# Substitutions in a nanobody against ribosome hibernation promoting factor

The target was ribosome hibernation promoting factor: MKIIISGKQLKITDAIKNYTEEKVSKISKYSDAITEIDVVLTVEDTKSEGPVHKADGLVYASGTKIKIEAENKDLYAAIDDLSDRLERQVRKYKEKQKDYNKKGSR

The starting binder was this nanobody, numbered sequentially rather than by an antibody scheme: DVQLVESGGGLVQPGGSLRLSCAASGRTSSIYTMGWFRQAPGKEREFIGAINLDLGYTYYALSEKGRFTISRDNSKNTLYLQMNSLRPEDTAVYYCAAKGPGRFSEDRVNYWGQGTLVTVSS

Folding the sequences together gives this model.
């Protein structure tokens, strides 16, 4: 499984890279079909709340893409939320694959 | 292995200003986020705001109305809280906090200072 981490308007430090890799890599425990996870970390200046961090994830699994977005004023909280949401979506994908296999065997 | 020492608290009149300092020492390379909390008498400790030490971005609690500003020195070992237009409701013990990797929240803070008392009274 390949993990790619990039920043838009945000420097990816070793601390940020290592933390993001650690949190996101855990989703491989839920599916062997995952080949790549792309994470884009950005910061956007909002008019009402100031800087907000976004963590956007794209998971490639067996010809399907799963896209998840999370945001928080705390970058590390955004990364945590991304990881949690990715885990839930990968579990849903795994359950759909089981259903398709059952139907296809009929 | 990180020590945080707050200073700058005291008695101030309503409408006044005060700057708190937090000096960090020890294994400061292990901390990624620093911030401020406060606890008024009889109330739960509340988050004020924080700074990401790597990137320098600051953020504040939703209840914060722009009277407080977080900054740091160039060495990144001293954190400041500038408090303006102070009110009696701002009377509290103010705490410096620091955390390694992860979300910055009261239940996840790794290091606390001893606190410094701010009293806003005429």
């Amino acid at each position: 499984m390949k993990i790619i981490i990039s920043g838009k308007q945000l420097k990816i430090t070793d601390a940020i890279k290592n933390y993001t890799e650690e949190k996101v890599s855990k989703i491989s425990k839920y599916s062997d079909a995952i080949t790549e996870i792309d994470v884009v970390l950005t910061v956007e200046d909002t008019k009402s709340e100031g800087p907000v961090h976004k963590a956007d994830g794209l998971v490639y699994a067996s010809g399907t893409k799963i896209k998840i977005e999370a945001e928080n004023k705390d970058l590390y909280a955004a990364i945590d939320d991304l990881s949690d949401r990715l885990e839930r979506q990968v579990r849903k994908y795994k359950e759909k694959q089981k259903d398709y296999n059952k139907k296809g065997s009929r | 292995d990180v020590q945080l020492v707050e200073s700058g608290g005291g008695l101030v009149q309503p409408g006044g200003s005060l700057r708190l300092s937090c000096a960090a020492s020890g294994r400061t390379s292990s901390i990624y986020t620093m911030g401020w909390f406060r606890q008024a008498p009889g109330k739960e400790r509340e988050f004020i705001g924080a700074i990401n030490l790597d990137l320098g971005y600051t953020y504040y609690a939703l209840s914060e109305k722009g009277r407080f500003t977080i900054s740091r020195d160039n060495s990144k070992n001293t954190l400041y809280l500038q408090m303006n237009s102070l009110r009696p409701e701002d009377t509290a013990v103010y705490y410096c906090a620091a955390k390694g990797p992860g979300r910055f929240s009261e239940d996840r803070v790794n290091y606390w200072g001893q606190g410094t008392l701010v009293t806003v009274s005429s």

All structures and outcomes described here were computed predictions rather than measurements, and real binding may differ.

## CDR3 and the contact with target K73 and D74

The first candidate changed G to K at position 102, in the binder's CDR3, where the glycine had only grazed target Y19 and Y76. As far as binding the target went, the substitution was predicted to be highly detrimental. The variant could not be placed on the target with confidence. Glycine has no side chain and permits unusual backbone angles, so lysine may have crowded the site or distorted the loop. The starting design remained the template, the best design so far and the basis for the next candidate.

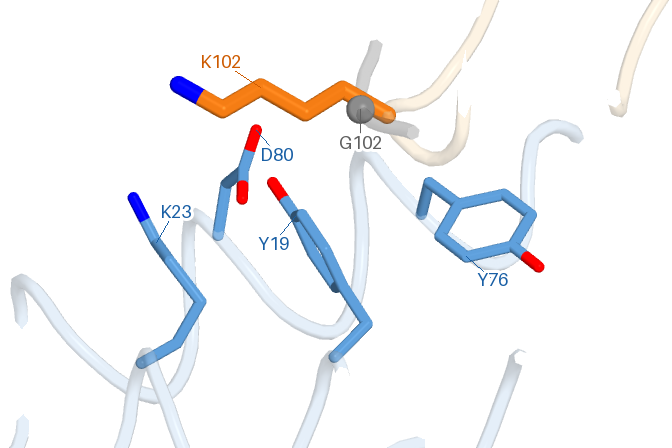
G to K at position 102, laid onto the template's pose near target Y19, K23, Y76 and D80, with the old residue in gray, the new in orange and the target's in blue. Here and below, any dashes link polar atoms that lie close in one sampled model; only those that persist from model to model count as bonds in the text.

The next candidate combined Y to F at position 59, in CDR2, with G to R at position 100, in CDR3. The tyrosine had rested against target K73 and D74 and hydrogen-bonded to D74, while the glycine had no lasting contact. With both made, the predictions indicated, binding would probably be improved. Binder F59 kept both neighbors without the hydrogen bond, and R100 found no steady partner. Losing a hydroxyl can make a ring easier to bury, and replacing glycine can stiffen a loop, but this candidate could not separate the two effects. Both substitutions entered the template.

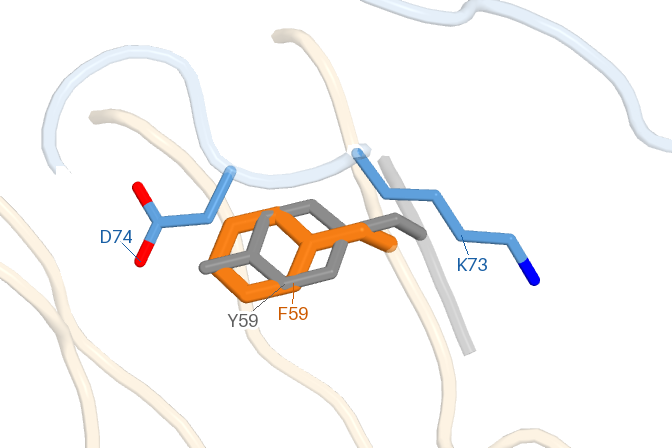
Y to F at position 59, beside target K73 and D74.

Then came K to V at position 99, where the binder's lysine had no consistent contact with the target. Predicted binding with this substitution improved, and it was carried forward. The valine made no steady contact either, but binder R103 now leaned on target Y76. The benefit was therefore probably indirect: a compact, branched side chain near the base of CDR3 may have helped position the residues farther along the loop.

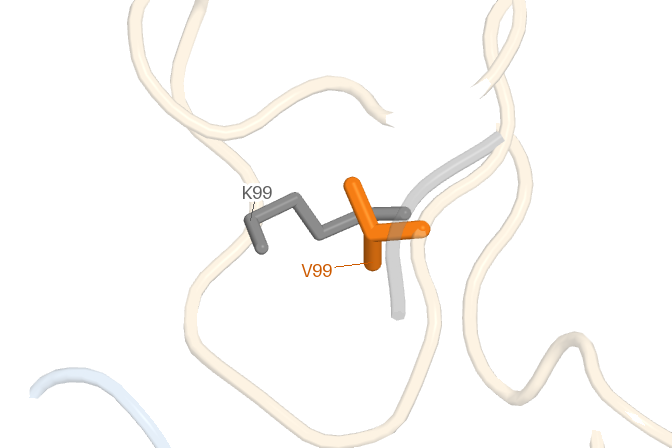
K to V at position 99, with no target residue close enough to be drawn.

## The CDR2 aromatics and the middle of CDR3

One candidate changed Y to L at position 57. This CDR2 tyrosine had lain against target H53 and formed a hydrogen bond to the backbone of target L75. The expected effect on affinity was strongly detrimental, and the template kept its tyrosine. Leucine only brushed H53 and made no bond to L75, although binder Y32 gained contact with target Y76. A shorter side chain with neither ring nor hydroxyl apparently could not span this site.

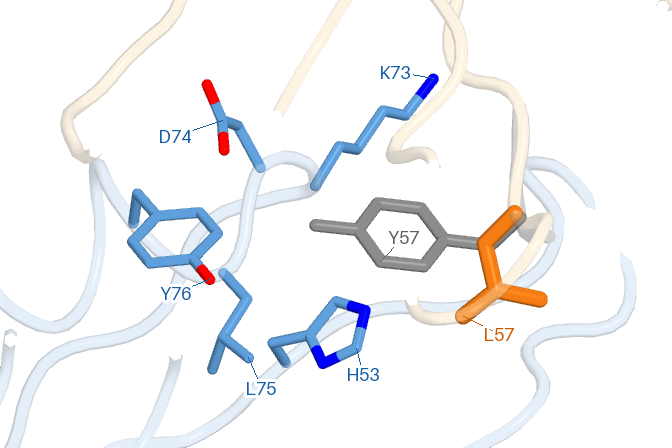
Y to L at position 57, with target H53 and K73 through Y76.

Another changed F to Y at position 59, restoring the starting residue where phenylalanine had sat against target K73 and D74. This variant's modelled affinity seemed far lower than the template's, so F59 stayed. Tyrosine touched the same residues and regained the hydrogen bond to D74, so the extra bond was no guarantee of a better design. Meanwhile, binder R103 lost its contact with target Y76, suggesting that in this template the hydroxyl came at the cost of fit elsewhere.

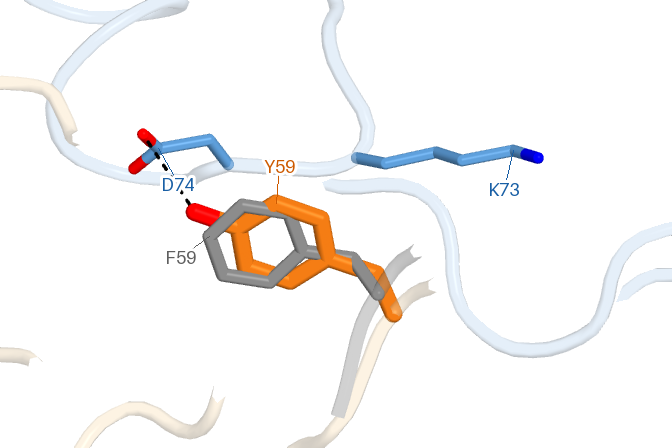
F to Y at position 59, beside target K73 and D74.

D to T at position 54 was paired with G to M at position 102. The aspartate had touched and hydrogen-bonded to target T13, and the glycine had lightly met target Y19 and Y76. For binding to the target, the pair was computed to be very detrimental, and neither was kept. No reliable binding pose emerged. Crowding at position 102 would fit the earlier lysine result, but a contribution from the threonine could not be excluded.

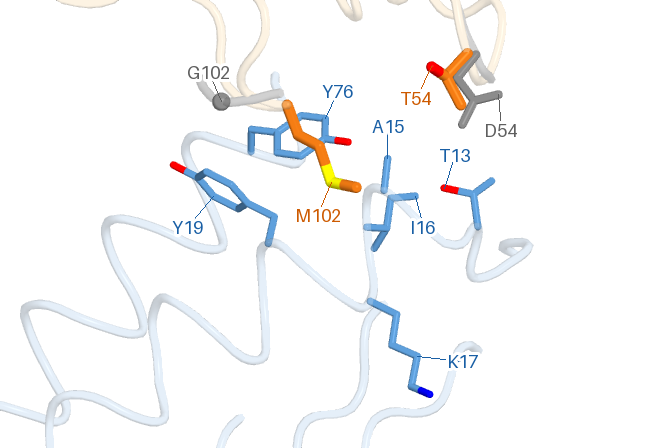
D to T at position 54 and G to M at position 102, laid onto the template's pose near target T13, A15, I16, Y19 and Y76.

Y to F at position 57 removed only the hydroxyl from the residue that had contacted target H53 and bonded to the backbone of target L75. Were this substitution made, binding would probably be compromised, according to the prediction. Phenylalanine still met H53 and also reached target V43, but it could not form the hydrogen bond. The added nonpolar contact apparently did not repay that loss, and the template was unchanged.

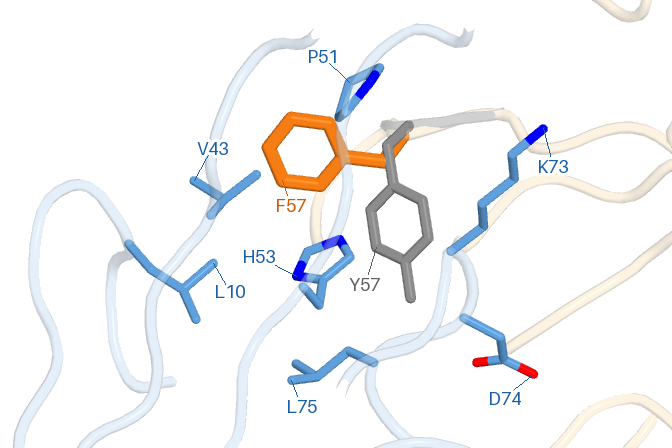
Y to F at position 57, among target L10, V43, P51, H53 and L75.

In CDR3, G to Y at position 102 came with R to N at position 103. The glycine had skimmed target Y19 and Y76, while the arginine had lain along target Y76 and A77 and formed a salt bridge with D80. Computed binding with the pair worsened greatly, and it was discarded. The complex had no trustworthy arrangement from which to read contacts. A bulky ring in place of glycine, the loss of a long, positively charged side chain, or both could have been responsible.

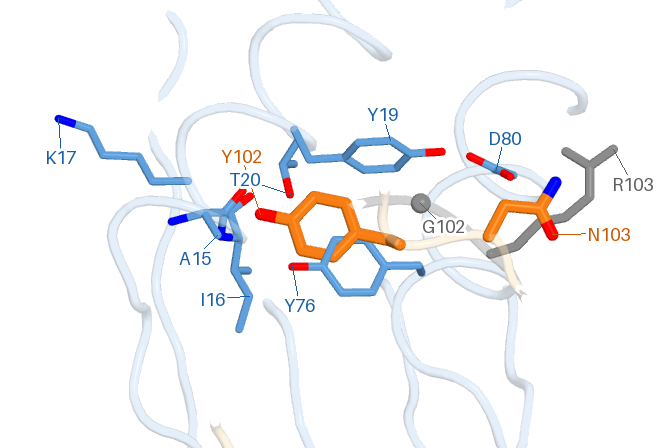
G to Y at position 102 and R to N at position 103, laid onto the template's pose near target I16, Y19, Y76 and D80.

Y to F at position 57 and F to Y at position 59 together moved a hydroxyl from one ring to the other. Binder Y57 had engaged target H53 and the L75 backbone, and binder F59 had covered target K73 and D74. The predicted effect on affinity was severely detrimental, so the template stood. The new F57 touched target P51 and H53, while Y59 kept its neighbors and bonded to D74. Consistent with the single substitutions, a bond to D74 appeared to be no replacement for the one to L75.

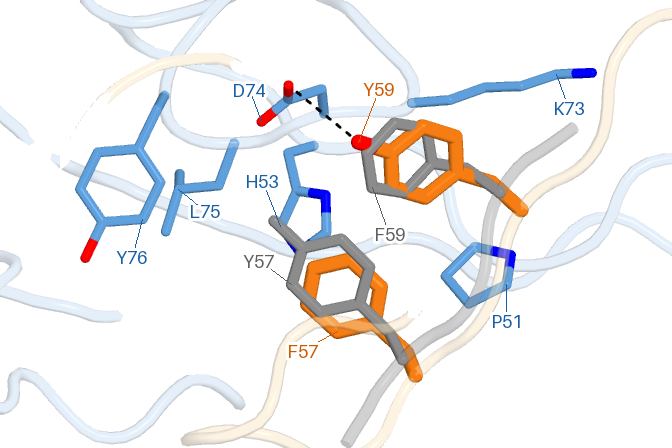
Y to F at position 57 and F to Y at position 59, with target P51, H53, K73, D74 and L75.

## Around target Y76 and D80

The next candidate changed R to K at position 108, a CDR3 site with no persistent target contact. Its computed affinity appeared lower than that of the template, and the arginine was retained. Lysine preserved the charge and likewise had no steady partner on the target, so the contacts did not explain the result. The arginine may have helped support the binder's own loop.

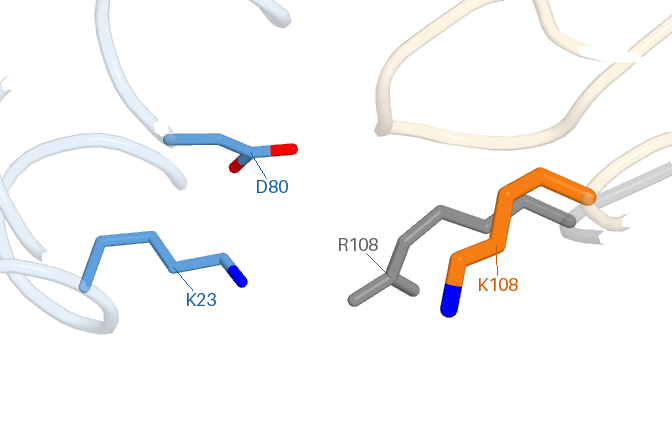
R to K at position 108, with target K23 and D80.

R to F at position 103 replaced the arginine that had rested on target Y76 and A77 and paired with the charge of D80. Where binding was concerned, this substitution was predicted to be detrimental, and it was not adopted. Phenylalanine touched all of the same target residues, but it set an uncharged ring against the acidic D80. That probably suited the carboxylate less well than a flexible, positively charged neighbor had.

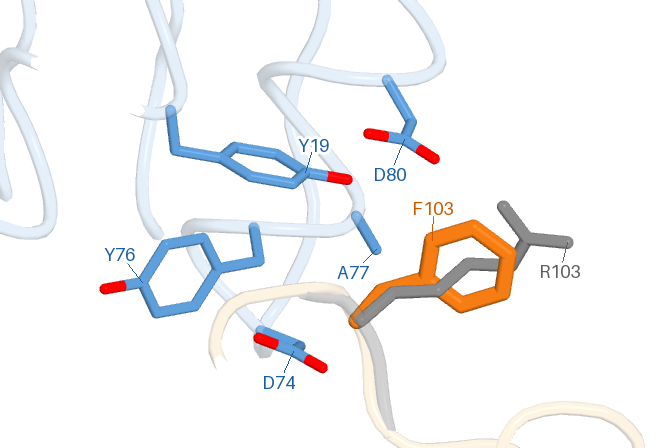
R to F at position 103, facing target Y76, A77 and D80.

In CDR1, a candidate changed Y to I at position 32, where the template's tyrosine had contacted target A15. With this substitution made, modelled binding would probably be improved. Isoleucine settled against target Y76 instead of A15. Its compact, hydrophobic side chain may have fitted that aromatic ring better than the larger tyrosine could, adding to the contact already made there by binder R103. I32 joined F59, V99 and R100 in the template.

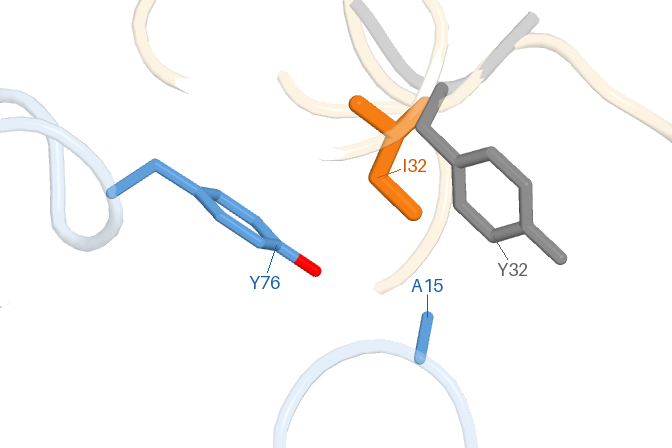
Y to I at position 32, with target A15 and Y76.

N to F at position 52 put a ring in CDR2 where asparagine had scarcely reached target Y76. Predicted binding with this substitution worsened, so N52 remained. Phenylalanine pressed against target D74, L75 and Y76, but binder L55 lost target I16, and binder Y57 lost its bond to the L75 backbone while gaining contact with target V43. The ring seemed to have won its contacts by displacing more useful ones nearby.

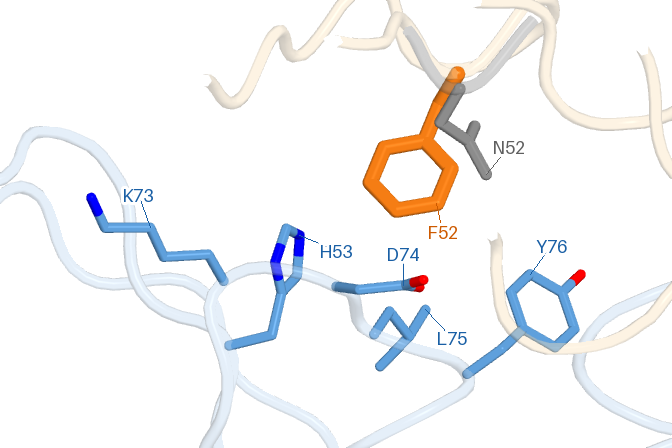
N to F at position 52, with target H53 and K73 through Y76.

## The CDR2 face and binder position 103

Y to L at position 57 and F to A at position 59 replaced two aromatic residues at once. The first had contacted target H53 and the L75 backbone, and the second target K73 and D74. The expected effect on affinity was heavily detrimental, and the pair was dropped. Leucine made only glancing contact with target V43 and H53, and alanine had no stable contact at all. The smaller side chains probably left much of this surface uncovered.

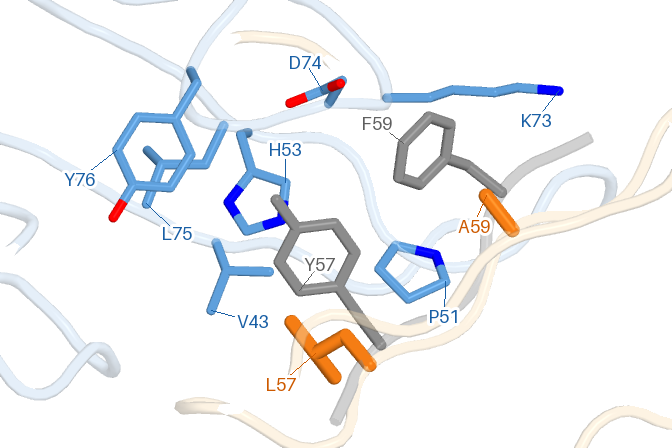
Y to L at position 57 and F to A at position 59, with target V43, H53, K73, D74 and L75.

F to Y at position 59 was then made in the template carrying I32, where phenylalanine still lay against target K73 and D74. The variant's predicted affinity seemed about the same as the template's, and F59 was kept. Tyrosine again added a hydrogen bond to D74, but this time binder R103 did not lose target Y76. The large penalty seen earlier thus appeared to depend on the surrounding sequence, which differed only at position 32.

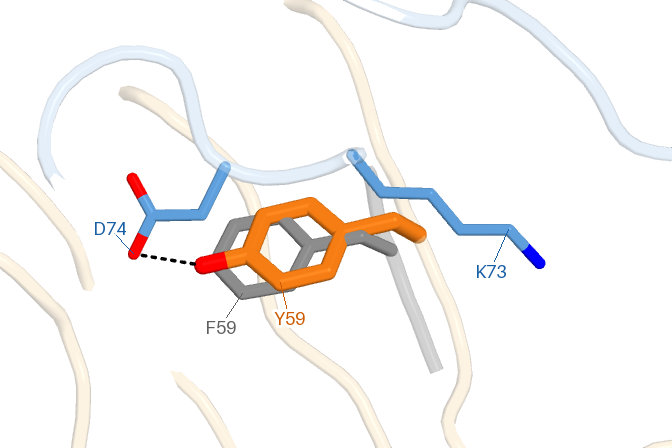
F to Y at position 59, next to target K73 and D74.

Y to F at position 57 also recurred in this template, whose tyrosine still met target H53 and bonded to the L75 backbone. In terms of binding the target, the substitution was computed to be detrimental, and Y57 stayed. Phenylalanine contacted target L10, V43 and H53. In both backgrounds, then, broader nonpolar contact failed to compensate, strengthening the inference that the hydroxyl's bond helped anchor CDR2.

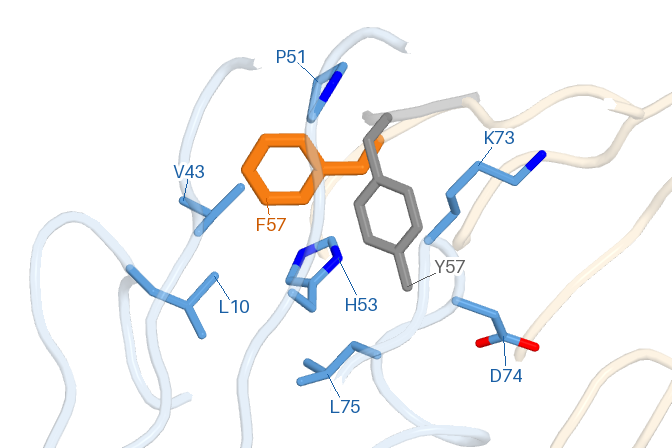
Y to F at position 57, with target L10, V43, H53 and L75.

Another candidate changed D to H at position 54, where aspartate had sat against target T13 and hydrogen-bonded to it. If this substitution were made, the prediction suggested, binding would probably be about unchanged. Histidine gave up T13 and only skirted target A15. The original bond may have been worth little, as often happens when water can satisfy the same polar groups. The template retained D54.

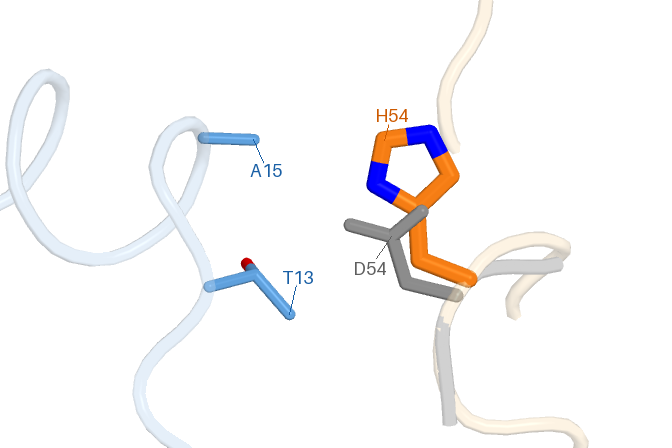
D to H at position 54, near target T13 and A15.

R to K at position 103 kept a positive charge where arginine had contacted target Y76 and A77 and formed the salt bridge with D80. Modelled binding with this substitution held roughly level, and R103 remained in the template. Lysine lay along Y76 and A77 without the salt bridge. Taken with the phenylalanine result, this suggested that a long, positively charged side chain mattered more than that particular bridge.

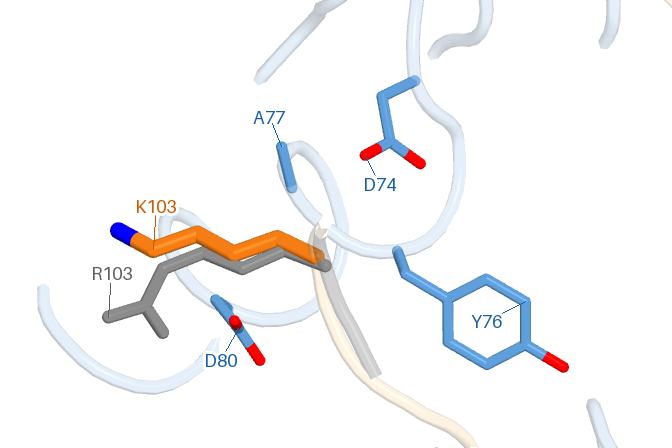
R to K at position 103, with target D74, Y76, A77 and D80.

Y to L at position 57 was combined with R to E at position 103. The tyrosine had engaged target H53 and the L75 backbone, and the arginine target Y76, A77 and D80. The predicted effect on affinity was sharply detrimental, and neither was carried forward. No dependable pose was found. Glutamate might have been repelled by target D80, but leucine at position 57 had been very costly on its own, so the share due to charge reversal was unknown.

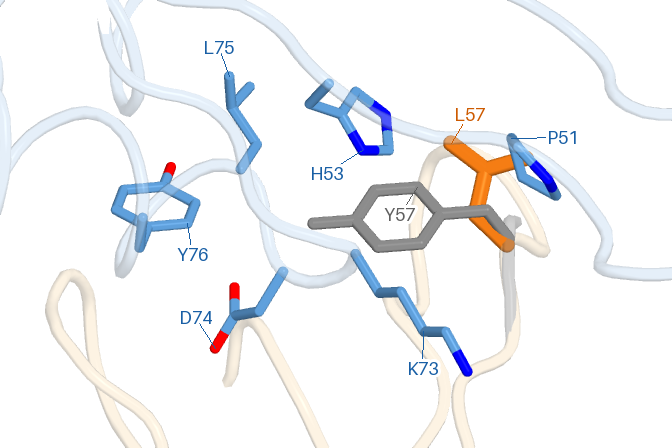
Y to L at position 57, laid onto the template's pose near target P51, H53 and K73 through Y76.

## The interface as a whole

The best design overall carried Y to I at position 32, Y to F at position 59, K to V at position 99 and G to R at position 100. It had a confidently modelled interface and was predicted to bind far better than the starting nanobody.

Its sequence was: DVQLVESGGGLVQPGGSLRLSCAASGRTSSIITMGWFRQAPGKEREFIGAINLDLGYTFYALSEKGRFTISRDNSKNTLYLQMNSLRPEDTAVYYCAAVRPGRFSEDRVNYWGQGTLVTVSS

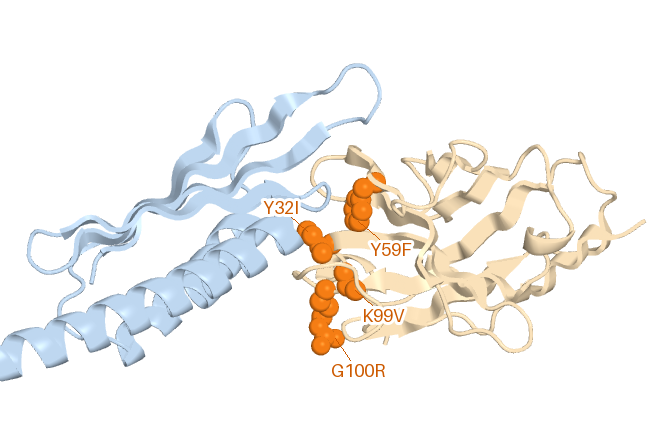
The whole final complex, with the target in pale blue, the binder in pale orange and the side chains that differ from the start as orange spheres.

The predictions favored a binder gathered around the target's stretch from K73 to D80. In CDR2, they favored tyrosine at position 57, with its ring on target H53 and a hydrogen bond to the L75 backbone. At position 59, phenylalanine against target K73 and D74 was the safer choice, since tyrosine matched it only in the template with I32. Binder L55 on target I16 and the backbone bond between binder F104 and target D74 also belonged to the interface, though neither residue was varied.

Around target Y76, the predictions favored a compact hydrophobic isoleucine at binder position 32 and a long, positive side chain, arginine or lysine, at 103. Away from direct contact, they preferred valine at 99 and arginine at 108 to lysine at either site. Position 54 tolerated histidine, and the contribution of R100 was never isolated. The changes to avoid were shrinking Y57 or removing its hydroxyl, placing phenylalanine at 52 or 103, and putting a large side chain in place of the glycine at 102.